The binder covers a mostly greasy patch of its target, where tryptophan, proline, alanine, leucine and valine side chains gather on helices, strands and loops. Polar spots break it up: a glutamine, an acidic pair at opposite ends, and exposed backbone in the loops. The target is 8-oxo-dGTP diphosphatase from Actinomycetes, an enzyme of the kind that clears oxidized dGTP before it can enter DNA. Nothing here was measured at the bench: the structures and the effect of every swap are predictions.

Target sequence: MPTREEPAGPGLVVAAAVFRAGRLLAAQRSYPPALRGQWELPGGKVEPGEEPVAGLARELREELGLAIRIGEEVRPPDAGEKPGWPILGGRRMRVWLAAPLSEATPGDDHLAVRWVGPGEWQELAWLAPNVPIVAAAFAQQPPGGG

Starting design, a minibinder of 91 residues: MIKMYEKQIKVTSDEALELFDILREKAKKNGLSIRESLGSMMIRNDGYLLFMFVDDDILYVYIIKTNDGRFKLFSNIKSFRDLFEFLIDFV

In the starting model, the binder laid its β-strands across this patch. M4 sat against the target's P77, W85, P132, A135 and A136, while F51 covered A128, V131 and P132. Y60 rested on P86, and Y62 on W85 and P132. Among the polar contacts, R35 hydrogen-bonded to the backbone of E123 and L124, R44 to Q122, and D55 to the backbone of G89 and G90. E6 lay near D78, negative facing negative.

## Design 1: S33K/Y60F

This pair, on strands 2 and 5, brought a predicted gain and became the working design. Residue 33 had no lasting contact with the target as serine or as lysine. At 60, the ring stayed on the target's P86 but lost its hydroxyl, which may suit a greasy proline better. Since the swaps came together, neither can claim the gain.

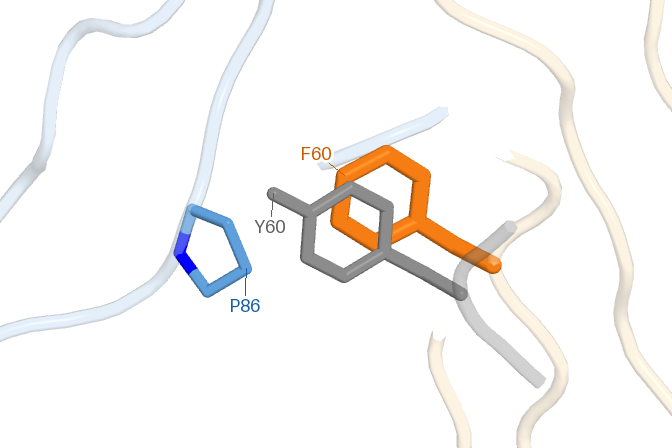
Close-up of Y60F beside the target's P86, with the old side chain in gray, the new one in orange and the target in blue. Throughout, dashed lines are the polar contacts of just the one model drawn; the text follows the consensus of the predictions, so the two can differ.

## Design 2: F60L/Y62F

Both swaps fell on strand 5, and predicted affinity dropped sharply; the working design stood. F60 had been resting on the target's P86 and Y62 on P132. With both changed, the model gave no trustworthy placement of the binder, so the new contacts cannot be read. Leucine lacks an aromatic ring and phenylalanine lacks tyrosine's hydroxyl; either loss may have mattered.

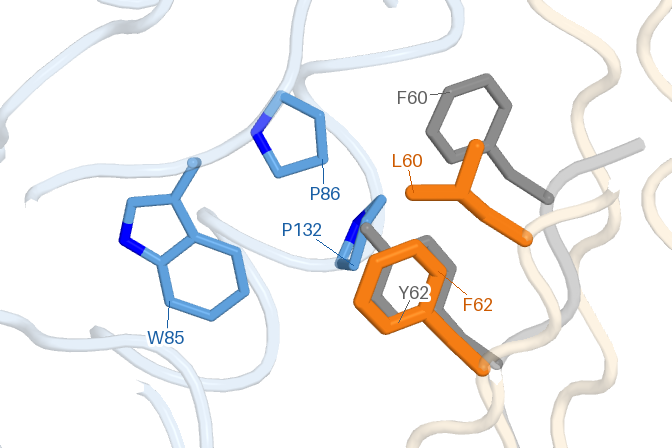
Close-up of Y62F and F60L near the target's W85, P86 and P132.

## Design 3: Q8N/D55F

Set against the working design, this version came out far behind in the prediction and was dropped. On strand 1, Q8 had only grazed the target's P86, and N8 made no lasting contact. On strand 4, D55 had hydrogen-bonded to the backbone of G89 while touching L88; F55 lay on L88 and G89 without that bond. The salt bridge from the binder's R44 to E123 also vanished. A bulky ring may fit poorly at 55, though the pairing leaves this open.

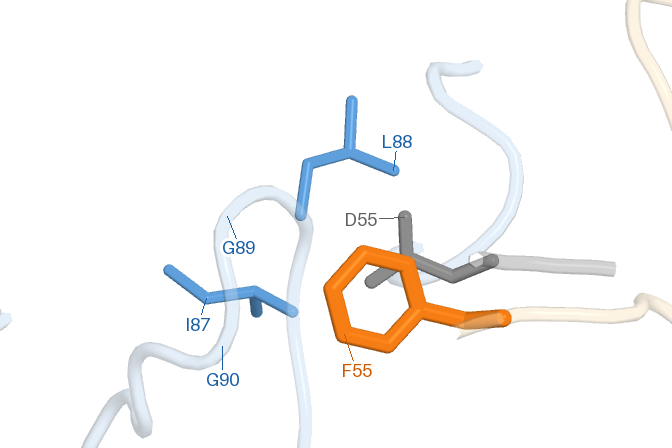
Close-up of D55F near the target's I87, L88, G89 and G90.

## Design 4: L49Y

With this single swap on strand 4, the modelled interface deteriorated badly, and leucine stayed. L49 had lain against the target's W121. Y49 turned to Q122 instead, touching it and forming a hydrogen bond. The new polar contact may not have made up for the lost greasy one with the tryptophan.

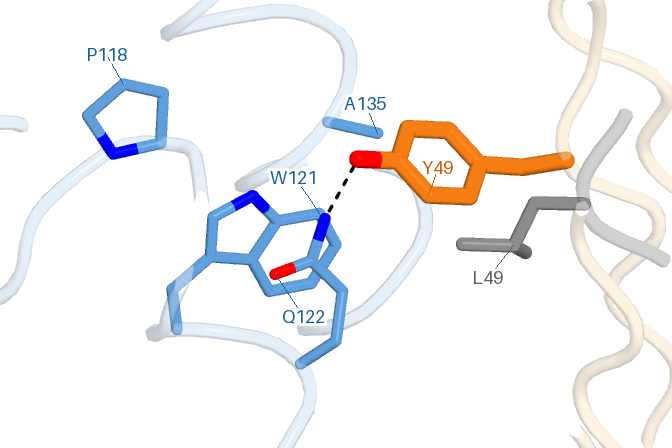
Close-up of L49Y near the target's P118, W121, Q122 and A135.

## Design 5: S40K/F60Y

The result was a large predicted loss, so neither swap was carried forward. On strand 3, S40 had only brushed the target's A128, whereas K40 lay against it and hydrogen-bonded to the backbone of W126. On strand 5, Y60 covered P86 just as F60 had. The contact list thus looks no poorer. The hydroxyl restored over a greasy proline may have hurt, but the lysine cannot be ruled out.

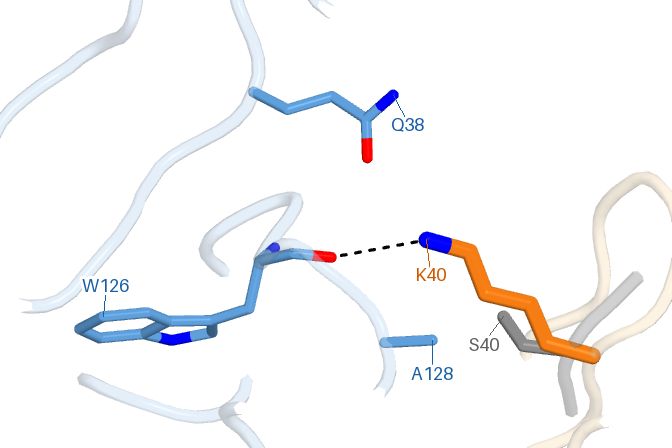
Close-up of S40K near the target's Q38, W126 and A128.

## Design 6: G69E

Predicted affinity increased with this swap in helix 2, and E69 joined the working design. Neither glycine nor glutamate made a lasting contact with the target, and I2 even lost its touch on A139. The interface therefore does not explain the gain. Glycine is flexible and tends to loosen helices, so glutamate may have steadied the binder itself.

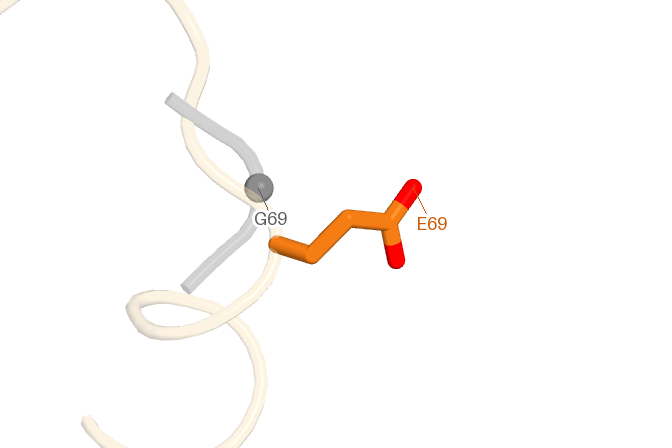
Close-up of G69E, with no target residue close enough to be drawn.

## Design 7: L49Y

Tyrosine returned to position 49, now alongside E69, and again scored far below the working design, which kept L49. The leucine had been against the target's W121; Y49 lay on Q122 and V131. D55 gained a hydrogen bond to the backbone of G90, while F53 lost A128. As before, the tyrosine missed the tryptophan, which may be part of the problem.

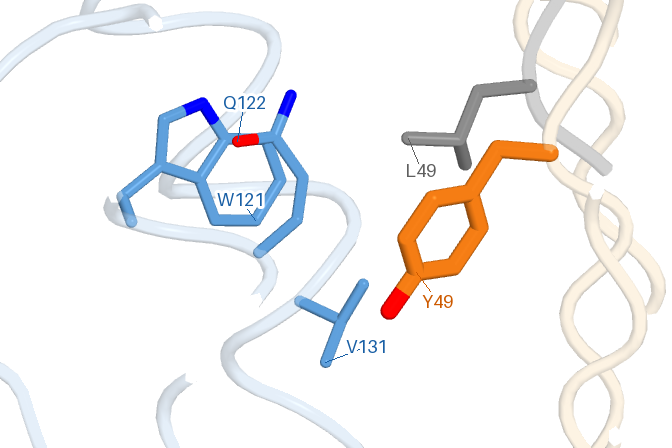
Close-up of L49Y near the target's W121, Q122 and V131.

## Design 8: R35N/Y62M

This pair came out far behind in the prediction, and both original residues stayed. On strand 2, R35 had touched the target's E123 and hydrogen-bonded to its backbone; N35 only skimmed Q122, perhaps because its side chain is too short. On strand 5, M62 covered W85, P86 and P132, more than Y62's P132 alone. Yet the whole binder shifted, and both R44's salt bridge with E123 and L49's contact with W121 were lost. The two swaps cannot be separated.

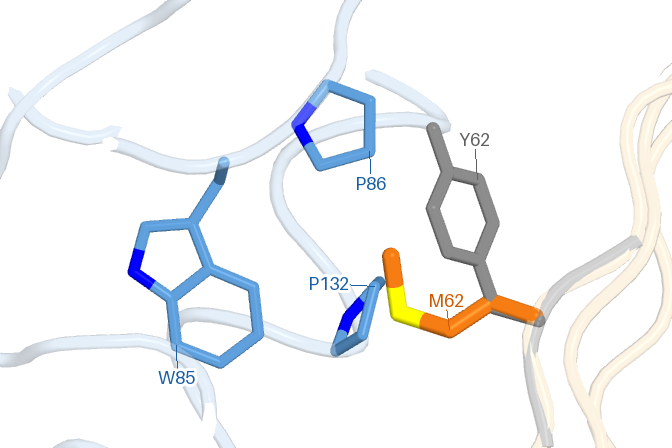
Close-up of Y62M near the target's W85, P86 and P132, with the old binder laid onto the new pose.

## Design 9: R44I/F51Y

The modelled interface deteriorated, and the working design went on unchanged. On strand 3, R44 had touched the target's Q122 and paired with the negative charge of E123; I44 kept only Q122. On strand 4, Y51 held F51's contacts with A128, V131 and P132 and added a hydrogen bond to the backbone of A128. The lost salt bridge is a likely cause, but the added hydroxyl could also have contributed.

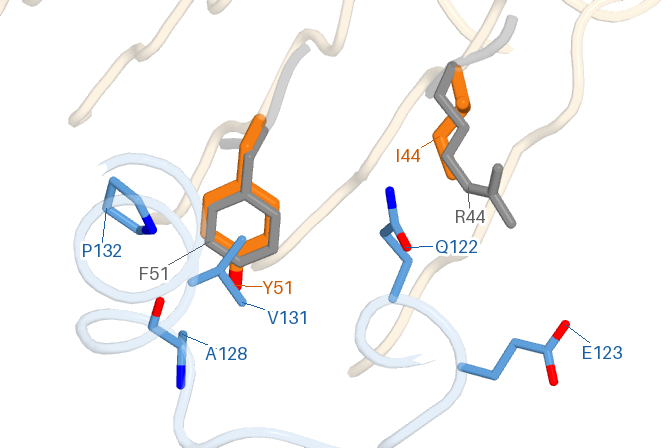
Close-up of F51Y and R44I near the target's Q122, E123, A128, V131 and P132.

## Design 10: E6K

Reversing the charge at 6, on strand 1, left predicted affinity about where it was, so E6 remained. The glutamate had sat near the target's D78, like beside like. K6 formed a salt bridge with D78 and touched P77, but it also came close to the positive R92. That new repulsion may have offset the better match.

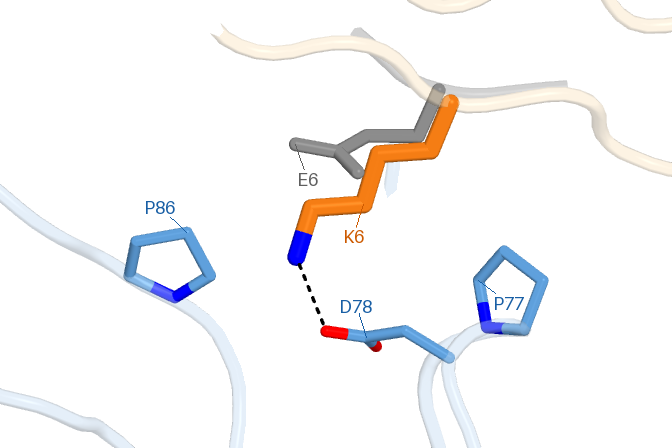
Close-up of E6K near the target's P77, D78 and P86.

## Design 11: E6Q/F51G

A predicted loss followed, and the pair was set aside. Q6 carried no charge to clash with the target's D78 but only skimmed P76, P77 and W85. At 51, glycine gave up every contact F51 had made with A128, V131 and P132. Nearby, L49 moved from W121 to V131, and Y62 hydrogen-bonded to the backbone of A128. Having no side chain at 51 probably left greasy surface uncovered, though E6Q was part of the same design.

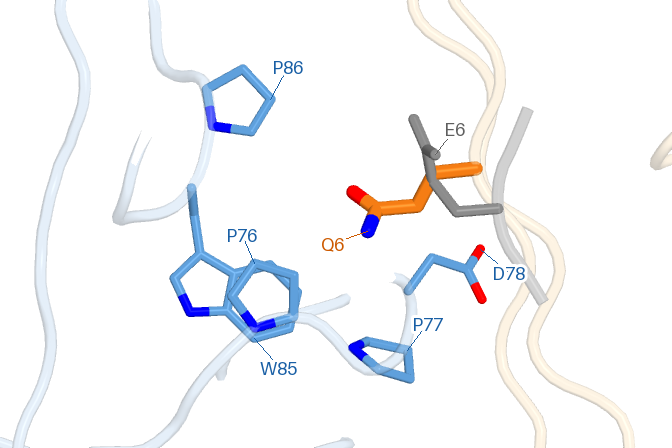
Close-up of E6Q near the target's P76, P77, D78, W85 and P86.

## Design 12: F51V

Valine at 51 scored above the working design and replaced it. Made alone, the swap can be credited with the predicted gain. V51 still lay on the target's A128 and V131, giving up P132. Around it, I2 reached A135 and A139, R35 added a hydrogen bond to the backbone of L124, and L49 left W121 for V131. A mid-sized greasy side chain may fit here better than a large ring or none at all.

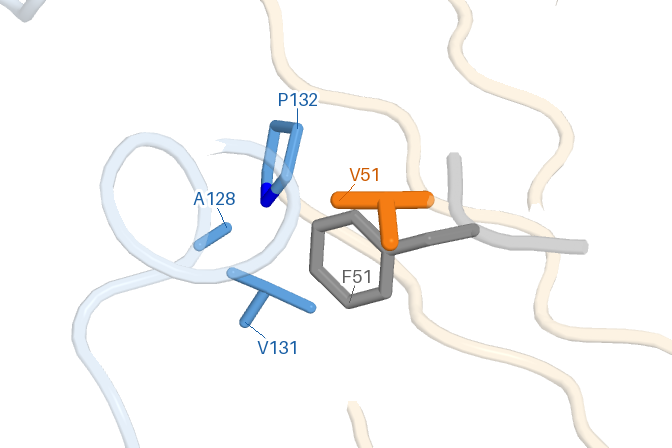
Close-up of F51V near the target's A128, V131 and P132.

## Design 13: L49Y

In the presence of V51, tyrosine at 49 drew level with the working design in the prediction; L49 was retained. The leucine had touched only the target's V131, while Y49 covered W121, Q122 and V131. R35 exchanged its hydrogen bonds to the backbone of E123 and L124 for one to that of W126, and M42 moved from V131 to A128. The smaller V51 may have given the tyrosine room to reach the tryptophan.

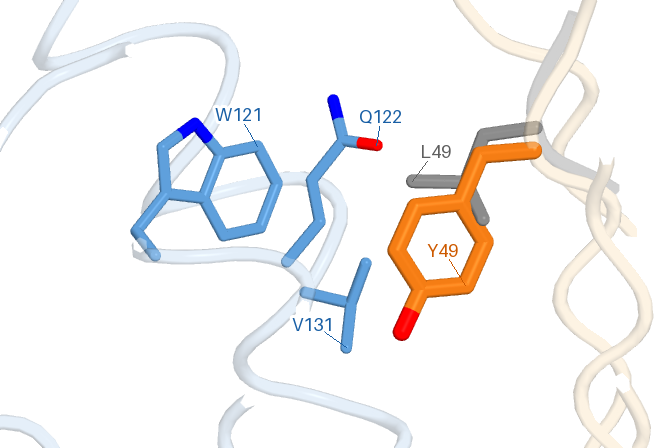
Close-up of L49Y near the target's W121, Q122 and V131.

## Design 14: M52H/Y62F

These two swaps caused a large predicted loss and were not kept. On strand 4, M52 had just brushed the target's A128; on strand 5, Y62 had rested on P132. The model found no dependable placement for the changed binder, so no new contacts can be compared. Losing the hydroxyl at 62 may have hurt, but the histidine is equally suspect.

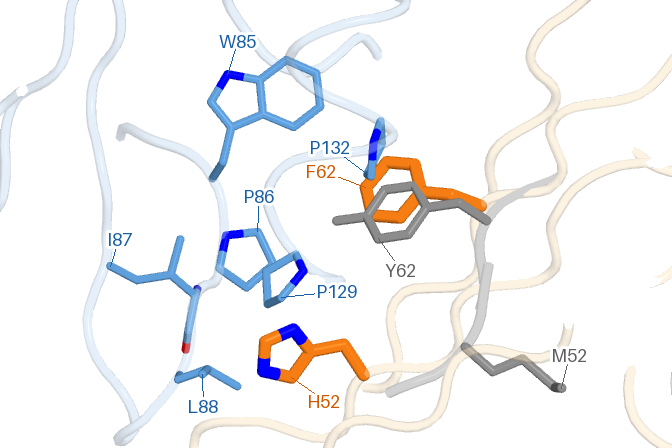
Close-up of Y62F and M52H near the target's W85, P86, I87, L88, P129 and P132.

## Design 15: M1G/M4I

Predicted affinity held steady, and the working design kept both methionines. Residue 1 had no lasting contact with the target before or after. On strand 1, M4 had covered P77, W85, P132 and A136, of which I4 kept P77 and A136. The shorter side chain is still greasy, which may be why the lost contacts cost so little.

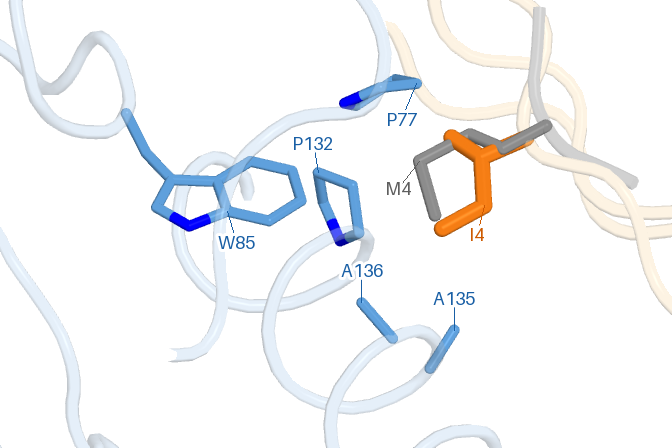
Close-up of M4I near the target's P77, W85, P132, A135 and A136.

## Design 16: M4I/L49Y

Together, these swaps came out ahead in the prediction, and both entered the working design. I4 lay on the target's P77, A135 and A136, and Y49 on W121, Q122 and V131. R35 now hydrogen-bonded to Q38 and to the backbone of W126, while I2 lost A135 and A139. L49Y alone had just broken even, as had M4I beside M1G, so the gain may depend on the combination.

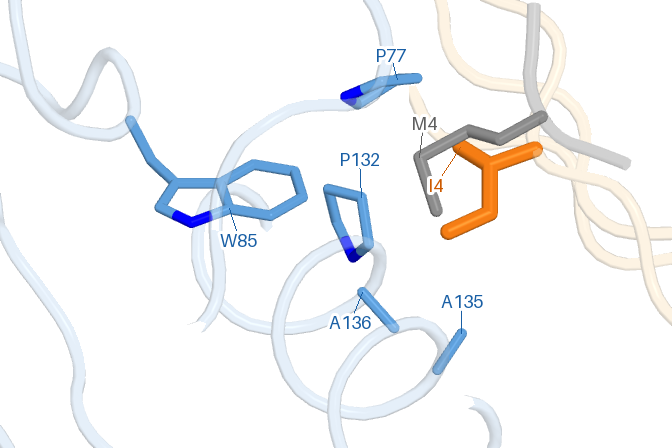
Close-up of M4I near the target's P77, W85, P132, A135 and A136.

## Design 17: E18K/M42Q

The prediction barely moved, and the working design was left as it was. In helix 1, residue 18 had no lasting contact with the target in either form. On strand 3, Q42 stayed on A128 as M42 had, and gained a hydrogen bond to the backbone of W126. R35, however, lost its bonds to Q38 and to that same backbone. One polar contact may simply have replaced others.

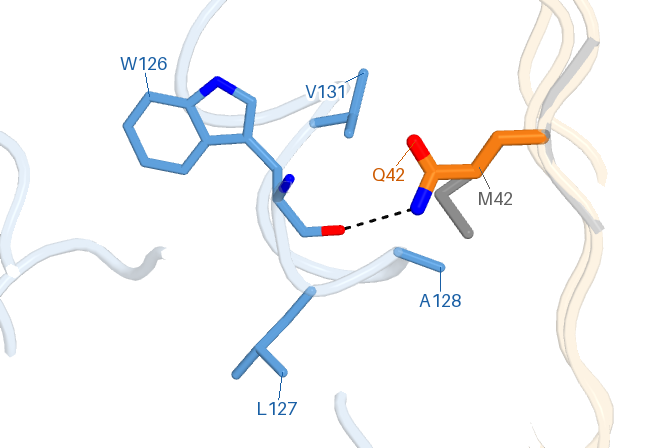
Close-up of M42Q near the target's W126, L127, A128 and V131.

## Design 18: D14E/T66F

This version scored below the working design and was discarded. D14E, in helix 1, made no lasting contact with the target before or after. On strand 5, T66 had made none either, but F66 settled against W121. An added aromatic contact would not normally be expected to hurt, so the contacts leave the loss unexplained.

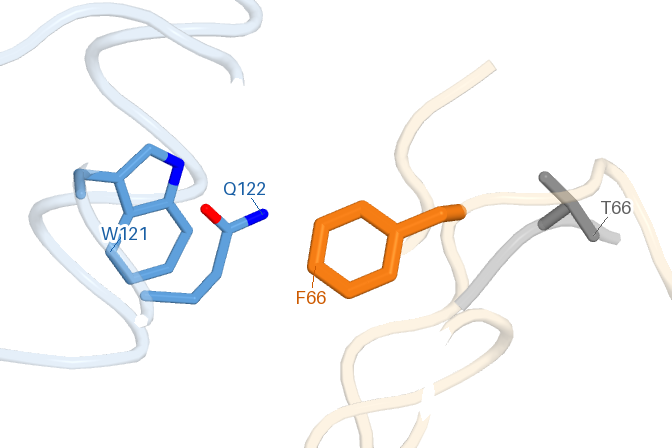
Close-up of T66F near the target's W121 and Q122.

## Design 19: D55I

The swap made no clear difference to predicted affinity, and D55 was kept. The aspartate had touched the target's L88 and G89 and hydrogen-bonded to the backbone of G89 and G90. I55 lost all of that and lay on I87, while F53 gained P86. New greasy contacts may have balanced the lost polar ones.

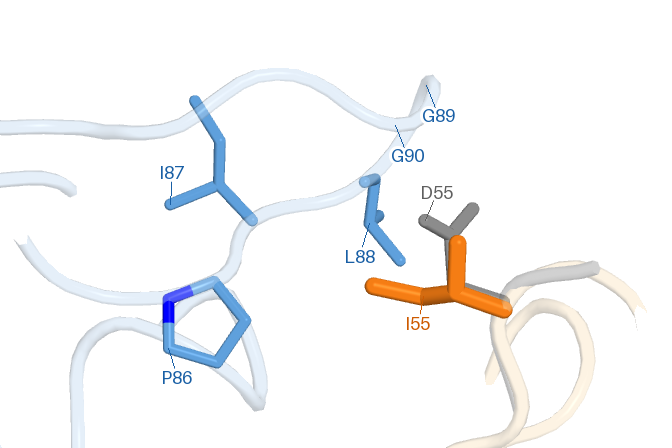
Close-up of D55I near the target's P86, I87, L88, G89 and G90.

## The best design

The best overall was design 16, which carried S33K, Y60F, G69E, F51V, M4I and L49Y. Its predicted affinity was far above that of the starting design, and the model placed it with confidence. In that model, K33 also formed a salt bridge with the target's E123.

Final sequence: MIKIYEKQIKVTSDEALELFDILREKAKKNGLKIRESLGSMMIRNDGYYLVMFVDDDILFVYIIKTNDERFKLFSNIKSFRDLFEFLIDFV

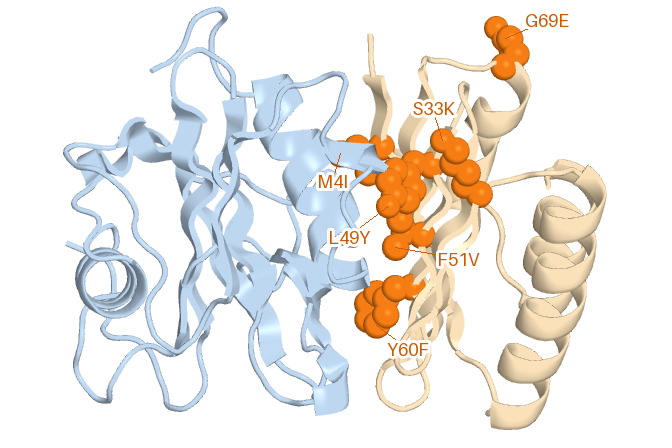
The whole final complex, with the target in pale blue, the binder in pale orange and the side chains that differ from the start as orange spheres.

## What this target wants from a binder

The predictions favor greasy side chains of the right size over the target's apolar patch. At 51, facing A128 and V131, valine did better than phenylalanine; tyrosine and glycine fell behind, each with a partner swap. At 4, isoleucine served well against P77 and A136. At 60, phenylalanine over P86 looks best, though every swap there had company.

Position 49 depends on its neighbors. Tyrosine did badly beside F51, broke even beside V51, and belonged to a winning pair once I4 was present. It touched W121 only in the last two cases.

Tyrosine is the safer choice at 62, as all three designs that replaced it lost heavily, always with a second swap. Arginines at 35 and 44 also look worth keeping: they reach the polar edge around Q122 and E123, and the designs that removed them fell behind, again in company.

Some positions are more tolerant. At 55, isoleucine matched aspartate despite losing the hydrogen bonds to the glycine loop, whereas the design with phenylalanine did poorly. At 6, lysine was no better than glutamate, despite pairing with D78. What the predictions advise against is bulk at 55, an empty position 51, and trusting a new contact by itself: K40 and F66 both gained one in designs that lost.